# Reading a nanobody interface against an Arenibacter response regulator

The starting design is a nanobody (VHH) of 119 residues, modelled against helices and adjoining loops of a response regulator from Arenibacter, possibly just one domain of that protein.

Target sequence: MIPLVYIIDDDLVSQFATQYRLKQAIGECSLVSFDSAKEGLKGFIDQLTDGKKLPDILFLDLEMPNMDGWEFLKEFRNIHNNNIPTEIYVLSAFANAEDRKKVKNHPMVKGYFNKPLTLVDAKKIVINKQKVKLSSD

Starting nanobody: QVQLQESGGGLVQSGGSLRLSCAASRNINILFLIGWYRQAPGNQRELVASILSSGLTFYVDSVKGRFTISRDIAENTVYLQMNSLNPEDTAVYYCKGFILTDTGVLSYWGKGTQVTVSS

Folding the sequences together gives this model.
């Protein structure tokens, strides 16, 4: 199965950097980028309600205009259930320990990485998904 | 099971307005999402607007600024206010409600209400 990945980030350069690293780490994957949290949420809801494939991985920037990443997580909690496979990772320019602690303690967030996504970090995500996939089989 | 009934359709001149209603048989708070869809003859049914239980709304580009989706929880009703109508808006309009379950999503269609916009 080809992994489906959502990237929610209002910065086009950041989107491309993330896409580039993921293609290096995963190879064959389906990448969908959204310029805003609201559009990312709509894209997810459309797949959910149409019974279509949901993303395996969702990368979320926290600082976005109008609807930020925290507001996205609040809305996502309202539509989440145990059958949803999506793992949310935060990509952020925030490097301080307090911000990382807040994100790591968030019940909806699987992991946190600094921008730009490195190949090492992208491979950690691939390895984690592979372990879960093999365990489920 | 949820039953949905649309009303408020009819014939209107281009540039006119209509307000559609979608009444639910049960408390609409069990529906995490309610959408309005439309189907012109020979076409696929397409989403027009939707509203989350949180109140967050979504619109397709062709209706942004002209249509407004809203809900009245006390009346168990979702509305679609349609302004600046044009002949391309002519269709049967359906509401669809979605319930999130532990294992997936259940959905229920209304029976539809005809909207006809004359030139």
């Amino acid at each position: 199965m080809i992994p489906l990945v959502y990237i929610i980030d209002d910065d086009l350069v950041s989107q491309f950097a993330t896409q580039y690293r993921l293609k290096q780490a995963i190879g064959e994957c389906s990448l969908v980028s959204f310029d805003s949290a609201k559009e990312g949420l709509k894209g997810f809801i459309d797949q959910l309600t149409d019974g279509k494939k949901l993303p395996d991985i969702l990368f979320l920037d926290l600082e976005m205009p109008n609807m930020d990443g925290w507001e996205f997580l609040k809305e996502f909690r309202n539509i989440h259930n145990n059958n949803i496979p999506t793992e949310i990772y935060v990509l952020s320019a925030f490097a301080n320990a307090e911000d990382r602690k807040k994100v790591k303690n968030h019940p909806m967030v699987k992991g946190y990485f600094n921008k730009p996504l490195t190949l090492v970090d992208a491979k950690k995500i691939v390895i984690n998904k592979q372990k879960v996939k093999l365990s489920s089989d | 099971q949820v039953q949905l009934q649309e009303s408020g359709g009819g014939l209107v001149q281009s540039g006119g307005s209509l307000r559609l209603s979608c009444a639910a048989s049960r408390n609409i708070n069990i529906l995490f999402l309610i959408g309005w869809y439309r189907q012109a003859p020979g076409n696929q049914r397409e989403l027009v607007a939707s509203i989350l239980s949180s109140g967050l709304t979504f619109y397709v580009d062709s209706v942004k600024g002209r249509f407004t989706i809203s809900r009245d929880i006390a009346e168990n009703t979702v509305y679609l206010q349609m302004n600046s109508l044009n002949p391309e808006d002519t269709a049967v309009y359906y509401c669809k409600g979605f319930i999130l379950t532990d294992t997936g999503v259940l959905s229920y269609w209304g029976k539809g209400t005809q909207v006809t916009v004359s030139s």

Residues are numbered sequentially along each chain, not by an antibody scheme. In the binder's CDR2 loop, Phe58 lies against the target's Lys38, Leu41, Lys42 and Ile45, and Leu52 also meets Ile45. Binder Ser54 hydrogen-bonds to target Glu75, with Leu56 resting on the same glutamate, and binder Thr57 makes a backbone hydrogen bond to target Lys38.

From CDR1, Phe32 covers the target's Leu48 and Ile79. In CDR3, Phe98, Leu100 and Val105 sit against target Thr49, Ile79 and Leu48 respectively, while Thr101 forms a backbone hydrogen bond with target Asn81.

Every structure and binding effect here comes from computation, not experiment. Each variant is compared with the baseline, the best design up to that point.

## 1. What do S53N, I99R and T103S do together?

Prediction: The trio is expected to boost binding greatly, and it becomes the baseline.

Binder position 53, previously without a steady contact, now grazes target Asn78. Position 99 still has no lasting partner, and 103 still only brushes target Asn83. Elsewhere, binder Phe32 gains target Thr49, while Phe58 loses target Leu41. These small shifts neither explain so large a gain nor single out one change.

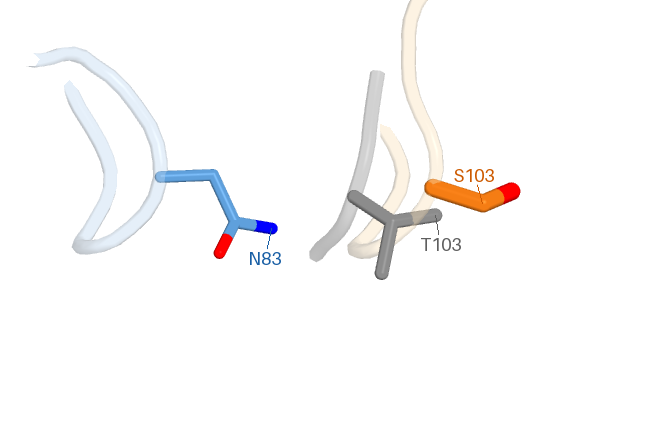
T103S beside target Asn83, with the old side chain in gray, the new one in orange and the target in blue. Here and below, any dashes link polar atoms that lie close in one sampled model; a bond that most other predictions lack is treated as absent in the text.

## 2. How does S103M affect binding?

Prediction: Methionine is predicted to boost binding and is carried forward.

It is longer and more hydrophobic than serine, yet both merely skim target Asn83. The benefit belongs to this CDR3 change, but the contacts do not reveal why.

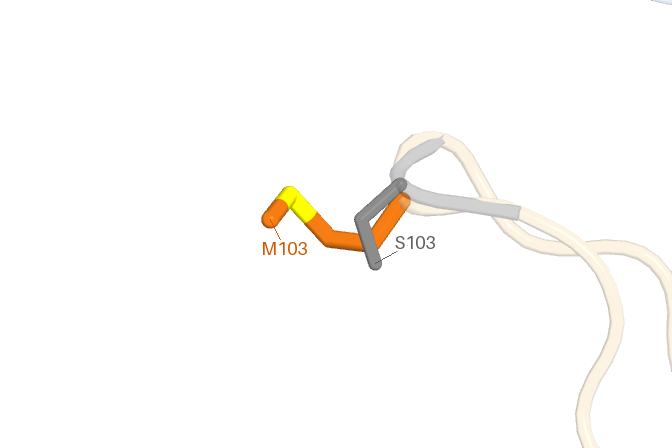
S103M, with no target residue near enough to draw.

## 3. What happens with F98Y?

Prediction: Modelled binding is essentially unchanged, so the baseline keeps Phe98.

Either ring rests against target Thr49. The added hydroxyl seems to be accommodated without offering anything useful.

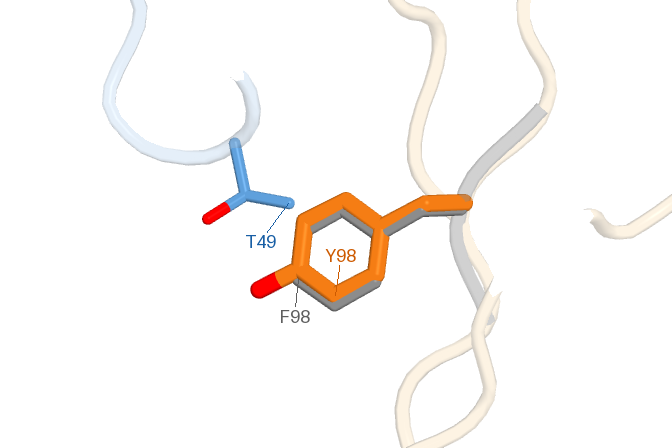
F98Y next to target Thr49.

## 4. What comes of pairing T57G with F58L?

Prediction: The pair is predicted to diminish binding and is dropped.

Gly57 loses the backbone hydrogen bond to target Lys38. Leu58 still reaches target Lys38 and Lys42, but misses Leu41 and Ile45, which the baseline's phenylalanine covers. A new salt bridge from binder Lys64 to target Glu39 apparently cannot compensate. A looser backbone, reduced hydrophobic coverage or both could be responsible.

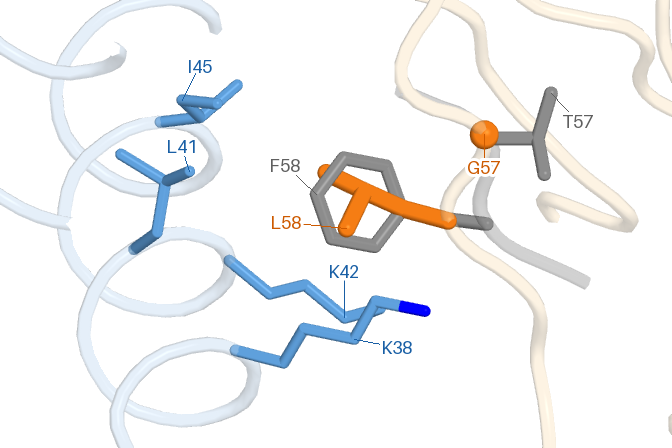
T57G and F58L with target Lys38, Leu41, Lys42 and Ile45.

## 5. How does the design respond to L52N?

Prediction: Computed binding diminishes sharply, and Leu52 stays.

The leucine sits against target Ile45, a match between hydrophobic side chains. With asparagine, the nanobody takes a different pose in which position 52 meets target Phe16. A polar amide probably suits the original patch poorly.

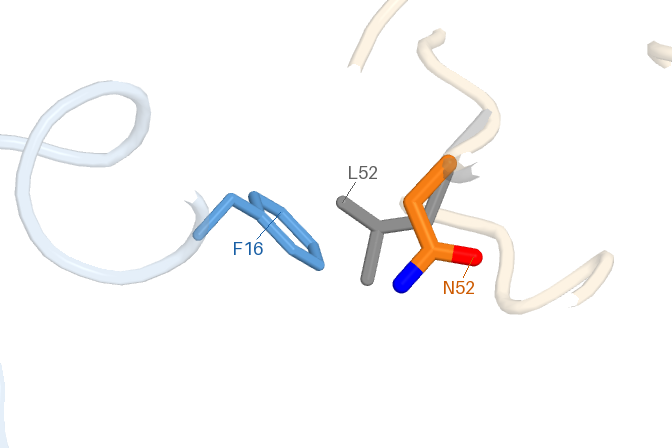
L52N near target Phe16, with the old binder laid onto the new pose.

## 6. What does F58Y do?

Prediction: Tyrosine is expected to diminish binding severely and is not kept.

Phe58 spans target Lys38, Leu41, Lys42 and Ile45, whereas the variant cannot be placed reliably. Hydrophobic residues and the hydrocarbon stems of lysines suit a plain ring, and may leave a hydroxyl without room or a partner.

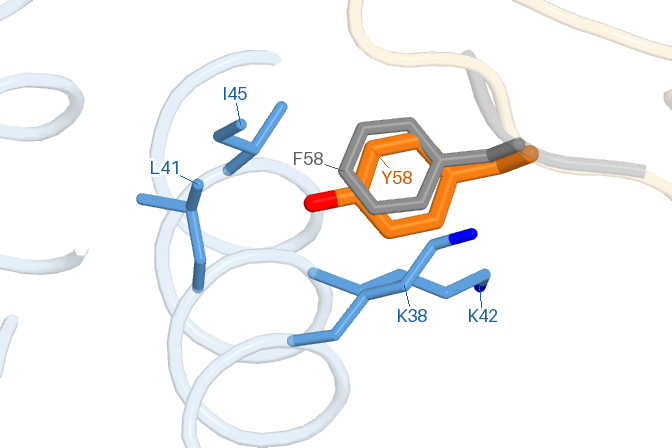
F58Y with target Lys38, Leu41, Lys42 and Ile45.

## 7. What is the effect of T101G?

Prediction: Computed binding holds steady, and the baseline stands.

The backbone hydrogen bond to target Asn81 fades to a light touch, and binder Leu100 loses its own contact with that asparagine. These interactions appear to contribute little.

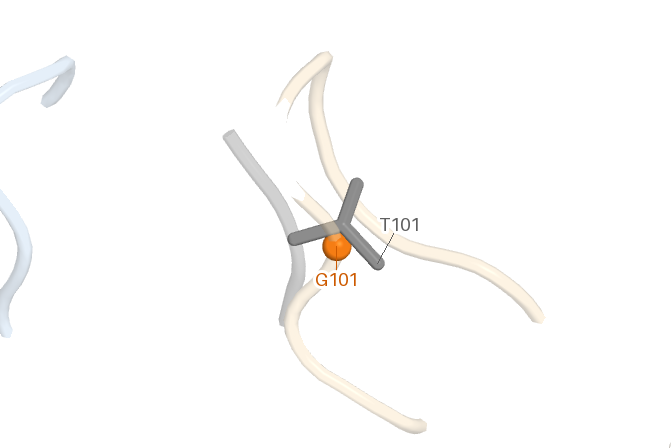
T101G, with no target residue close enough to show.

## 8. Where does S54N lead?

Prediction: This change is predicted to diminish binding greatly, so Ser54 remains.

Serine hydrogen-bonds to target Glu75, but with asparagine no dependable pose emerges. Asparagine can also donate hydrogen bonds, which suggests that the small size and geometry of serine matter here.

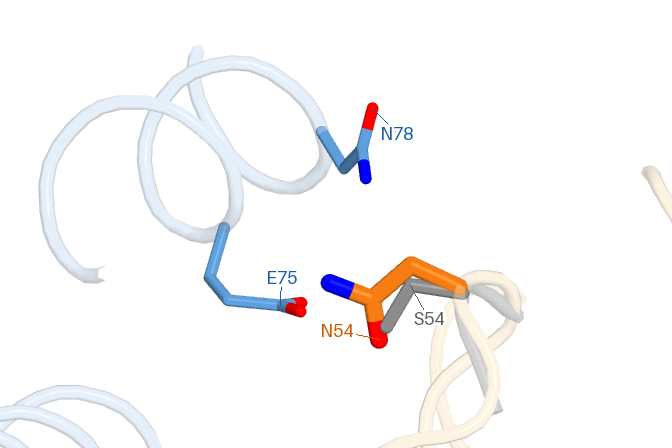
S54N laid onto the earlier pose, beside target Glu75 and Asn78.

## 9. How do F58V, F98E and V105L fare together?

Prediction: Modelled binding is greatly diminished, and all three are discarded.

In the baseline, Phe58 covers the patch around target Leu41 and Ile45, Phe98 meets target Thr49, and Val105 meets target Leu48. The variant has no trustworthy placement. Trading aromatic rings for a small valine and a charged glutamate plausibly weakens packing, though the individual effects cannot be separated.

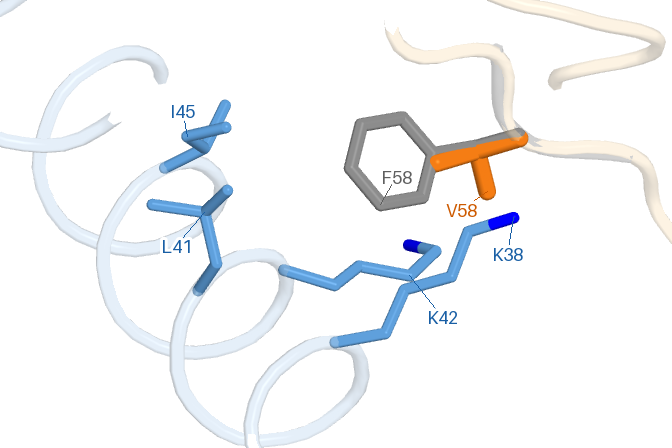
F58V laid onto the earlier pose, with target Lys38, Leu41, Lys42 and Ile45.

## 10. What about F32Y, S54D and L56R?

Prediction: The combination is expected to diminish binding steeply and is set aside.

Beforehand, Phe32 contacts target Leu48, Thr49 and Ile79, while Ser54 and Leu56 engage target Glu75. Afterwards, the pose is uncertain. Aspartate could repel that glutamate, and tyrosine and arginine bring polar groups into packing positions, so any of the three might contribute.

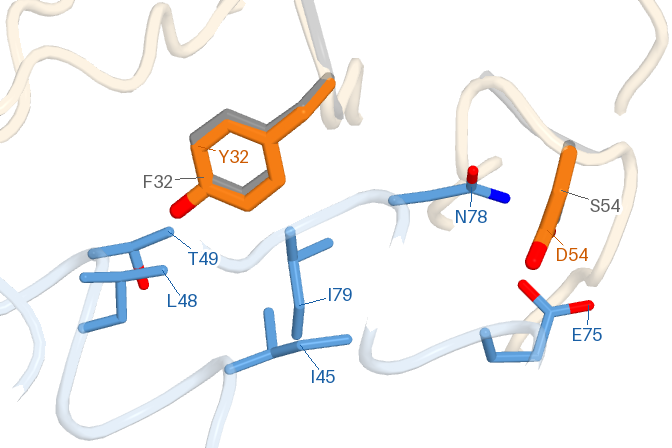
F32Y and S54D laid onto the earlier pose, with target Ile45, Leu48, Thr49, Glu75, Asn78 and Ile79.

## 11. What follows from D102S and L106P?

Prediction: Together they are predicted to boost binding, and both join the baseline.

Ser102 keeps the backbone hydrogen bond that aspartate makes to target Asn83, and position 106 has no steady contact either way. Binder Leu56 gains a hydrophobic partner in target Met67. Proline might stiffen CDR3 helpfully, but neither change is tested alone.

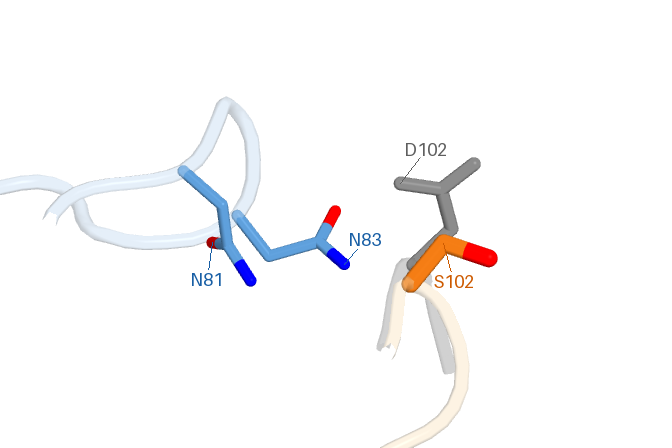
D102S beside target Asn81 and Asn83.

## 12. How do T57A and S102E play out?

Prediction: Binding is expected to stay about level, and neither change is adopted.

Ala57 retains the backbone hydrogen bond to target Lys38, as Glu102 does to target Asn83. Main-chain bonding would explain this tolerance. Since a negative charge returns to 102 without evident cost, charge removal is a doubtful explanation for the previous gain.

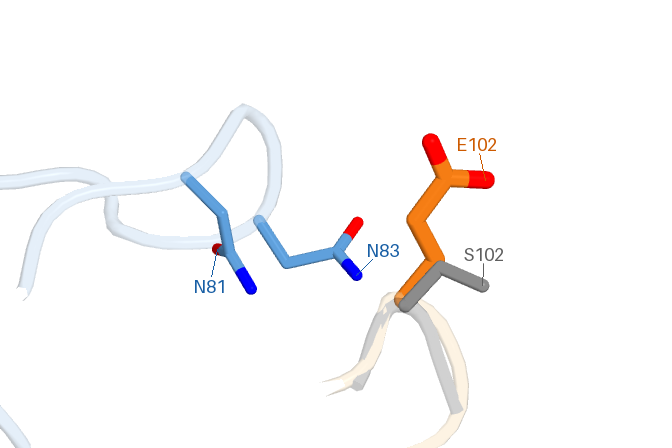
S102E with target Asn81 and Asn83.

## 13. What does T101G do on the current baseline?

Prediction: Again, computed binding hardly moves, and Thr101 stays.

Glycine gives up the hydrogen bond to target Asn81 and only grazes it. Binder Leu100 also slips off Asn81, and Phe58 off target Leu41. Those particular contacts look dispensable.

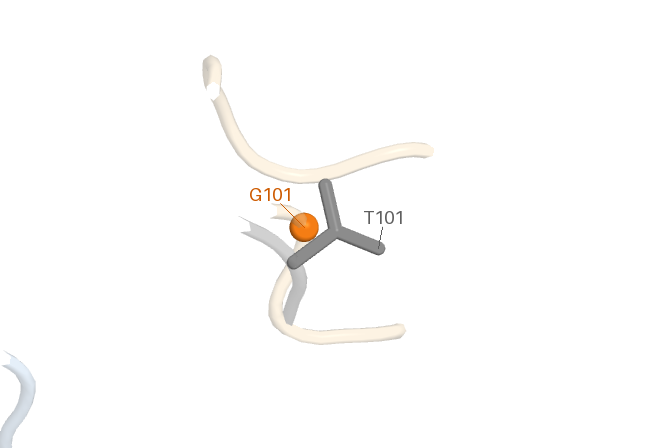
T101G, with no target residue within drawing range.

## 14. What does F32Y do on its own?

Prediction: It is predicted to diminish binding drastically, so Phe32 is retained.

Phenylalanine bridges target Leu48 and Ile79, but tyrosine keeps only Ile79, and binder Leu100 loses target Asn81. The hydroxyl probably fits badly on this nonpolar surface. This change may also have been enough to undermine variant 10, although that had a different baseline.

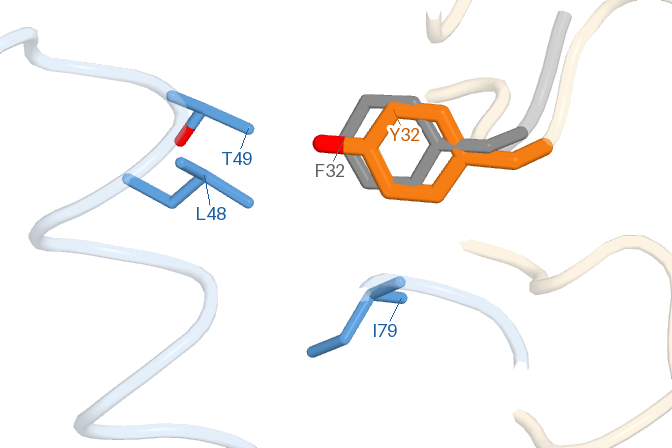
F32Y with target Leu48, Thr49 and Ile79.

## 15. What happens when L33A joins T57A and S102E?

Prediction: Modelled binding diminishes, and the baseline is kept.

Leu33 lightly touches target Ile45 and Thr49, while alanine has no stable contact, and binder Phe58 loses Ile45 as well. The backbone bonds at 57 and 102 persist. Because the other two changes are neutral together in variant 12, L33A is the likely cause, perhaps because leucine supports neighbouring side chains.

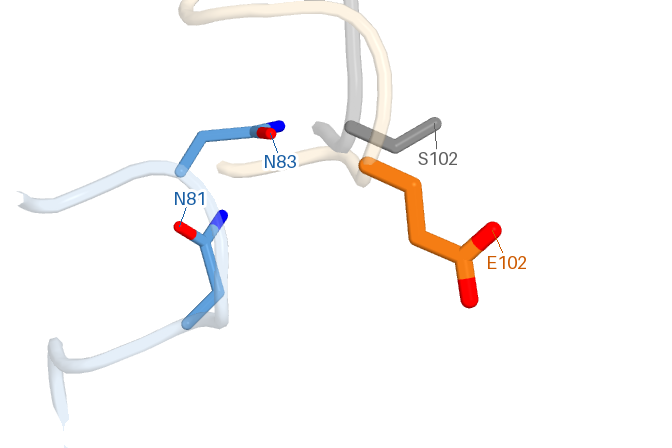
S102E near target Asn81 and Asn83.

## The resulting design

The best design overall is variant 11, which carries S53N, I99R, D102S, T103M and L106P relative to the start. It is predicted to bind far better than the starting nanobody, with a confidently modelled interface.

Final nanobody: QVQLQESGGGLVQSGGSLRLSCAASRNINILFLIGWYRQAPGNQRELVASILNSGLTFYVDSVKGRFTISRDIAENTVYLQMNSLNPEDTAVYYCKGFRLTSMGVPSYWGKGTQVTVSS

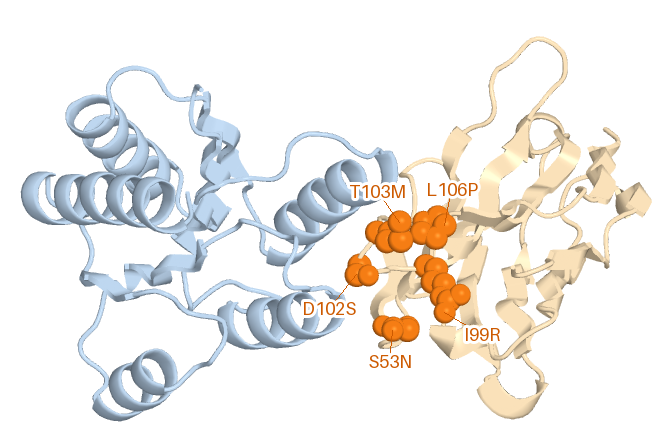
The final complex, with the target in pale blue, the binder in pale orange and side chains that differ from the start as orange spheres.

## What this target wants from a binder

The predictions favor nonpolar side chains against the target's helices: binder Phe58 across Lys38, Leu41, Lys42 and Ile45, binder Leu52 on Ile45, and binder Phe32 over Leu48 and Ile79, probably supported by Leu33. They also favor a small hydrogen-bond donor, Ser54, facing target Glu75.

There is more freedom elsewhere in the binder. Position 98 accepts phenylalanine or tyrosine, and the backbone-bonding positions 57, 101 and 102 tolerate alanine, glycine and glutamate respectively. The predicted gains come from positions with little side-chain contact, and only Met103 is shown to help as a single change.

The predictions argue against tyrosine at 32 or 58, asparagine at 52 or 54 and, less cleanly, smaller side chains at 33 or 58. They favor preserving that closely fitted core and exploring around its edges.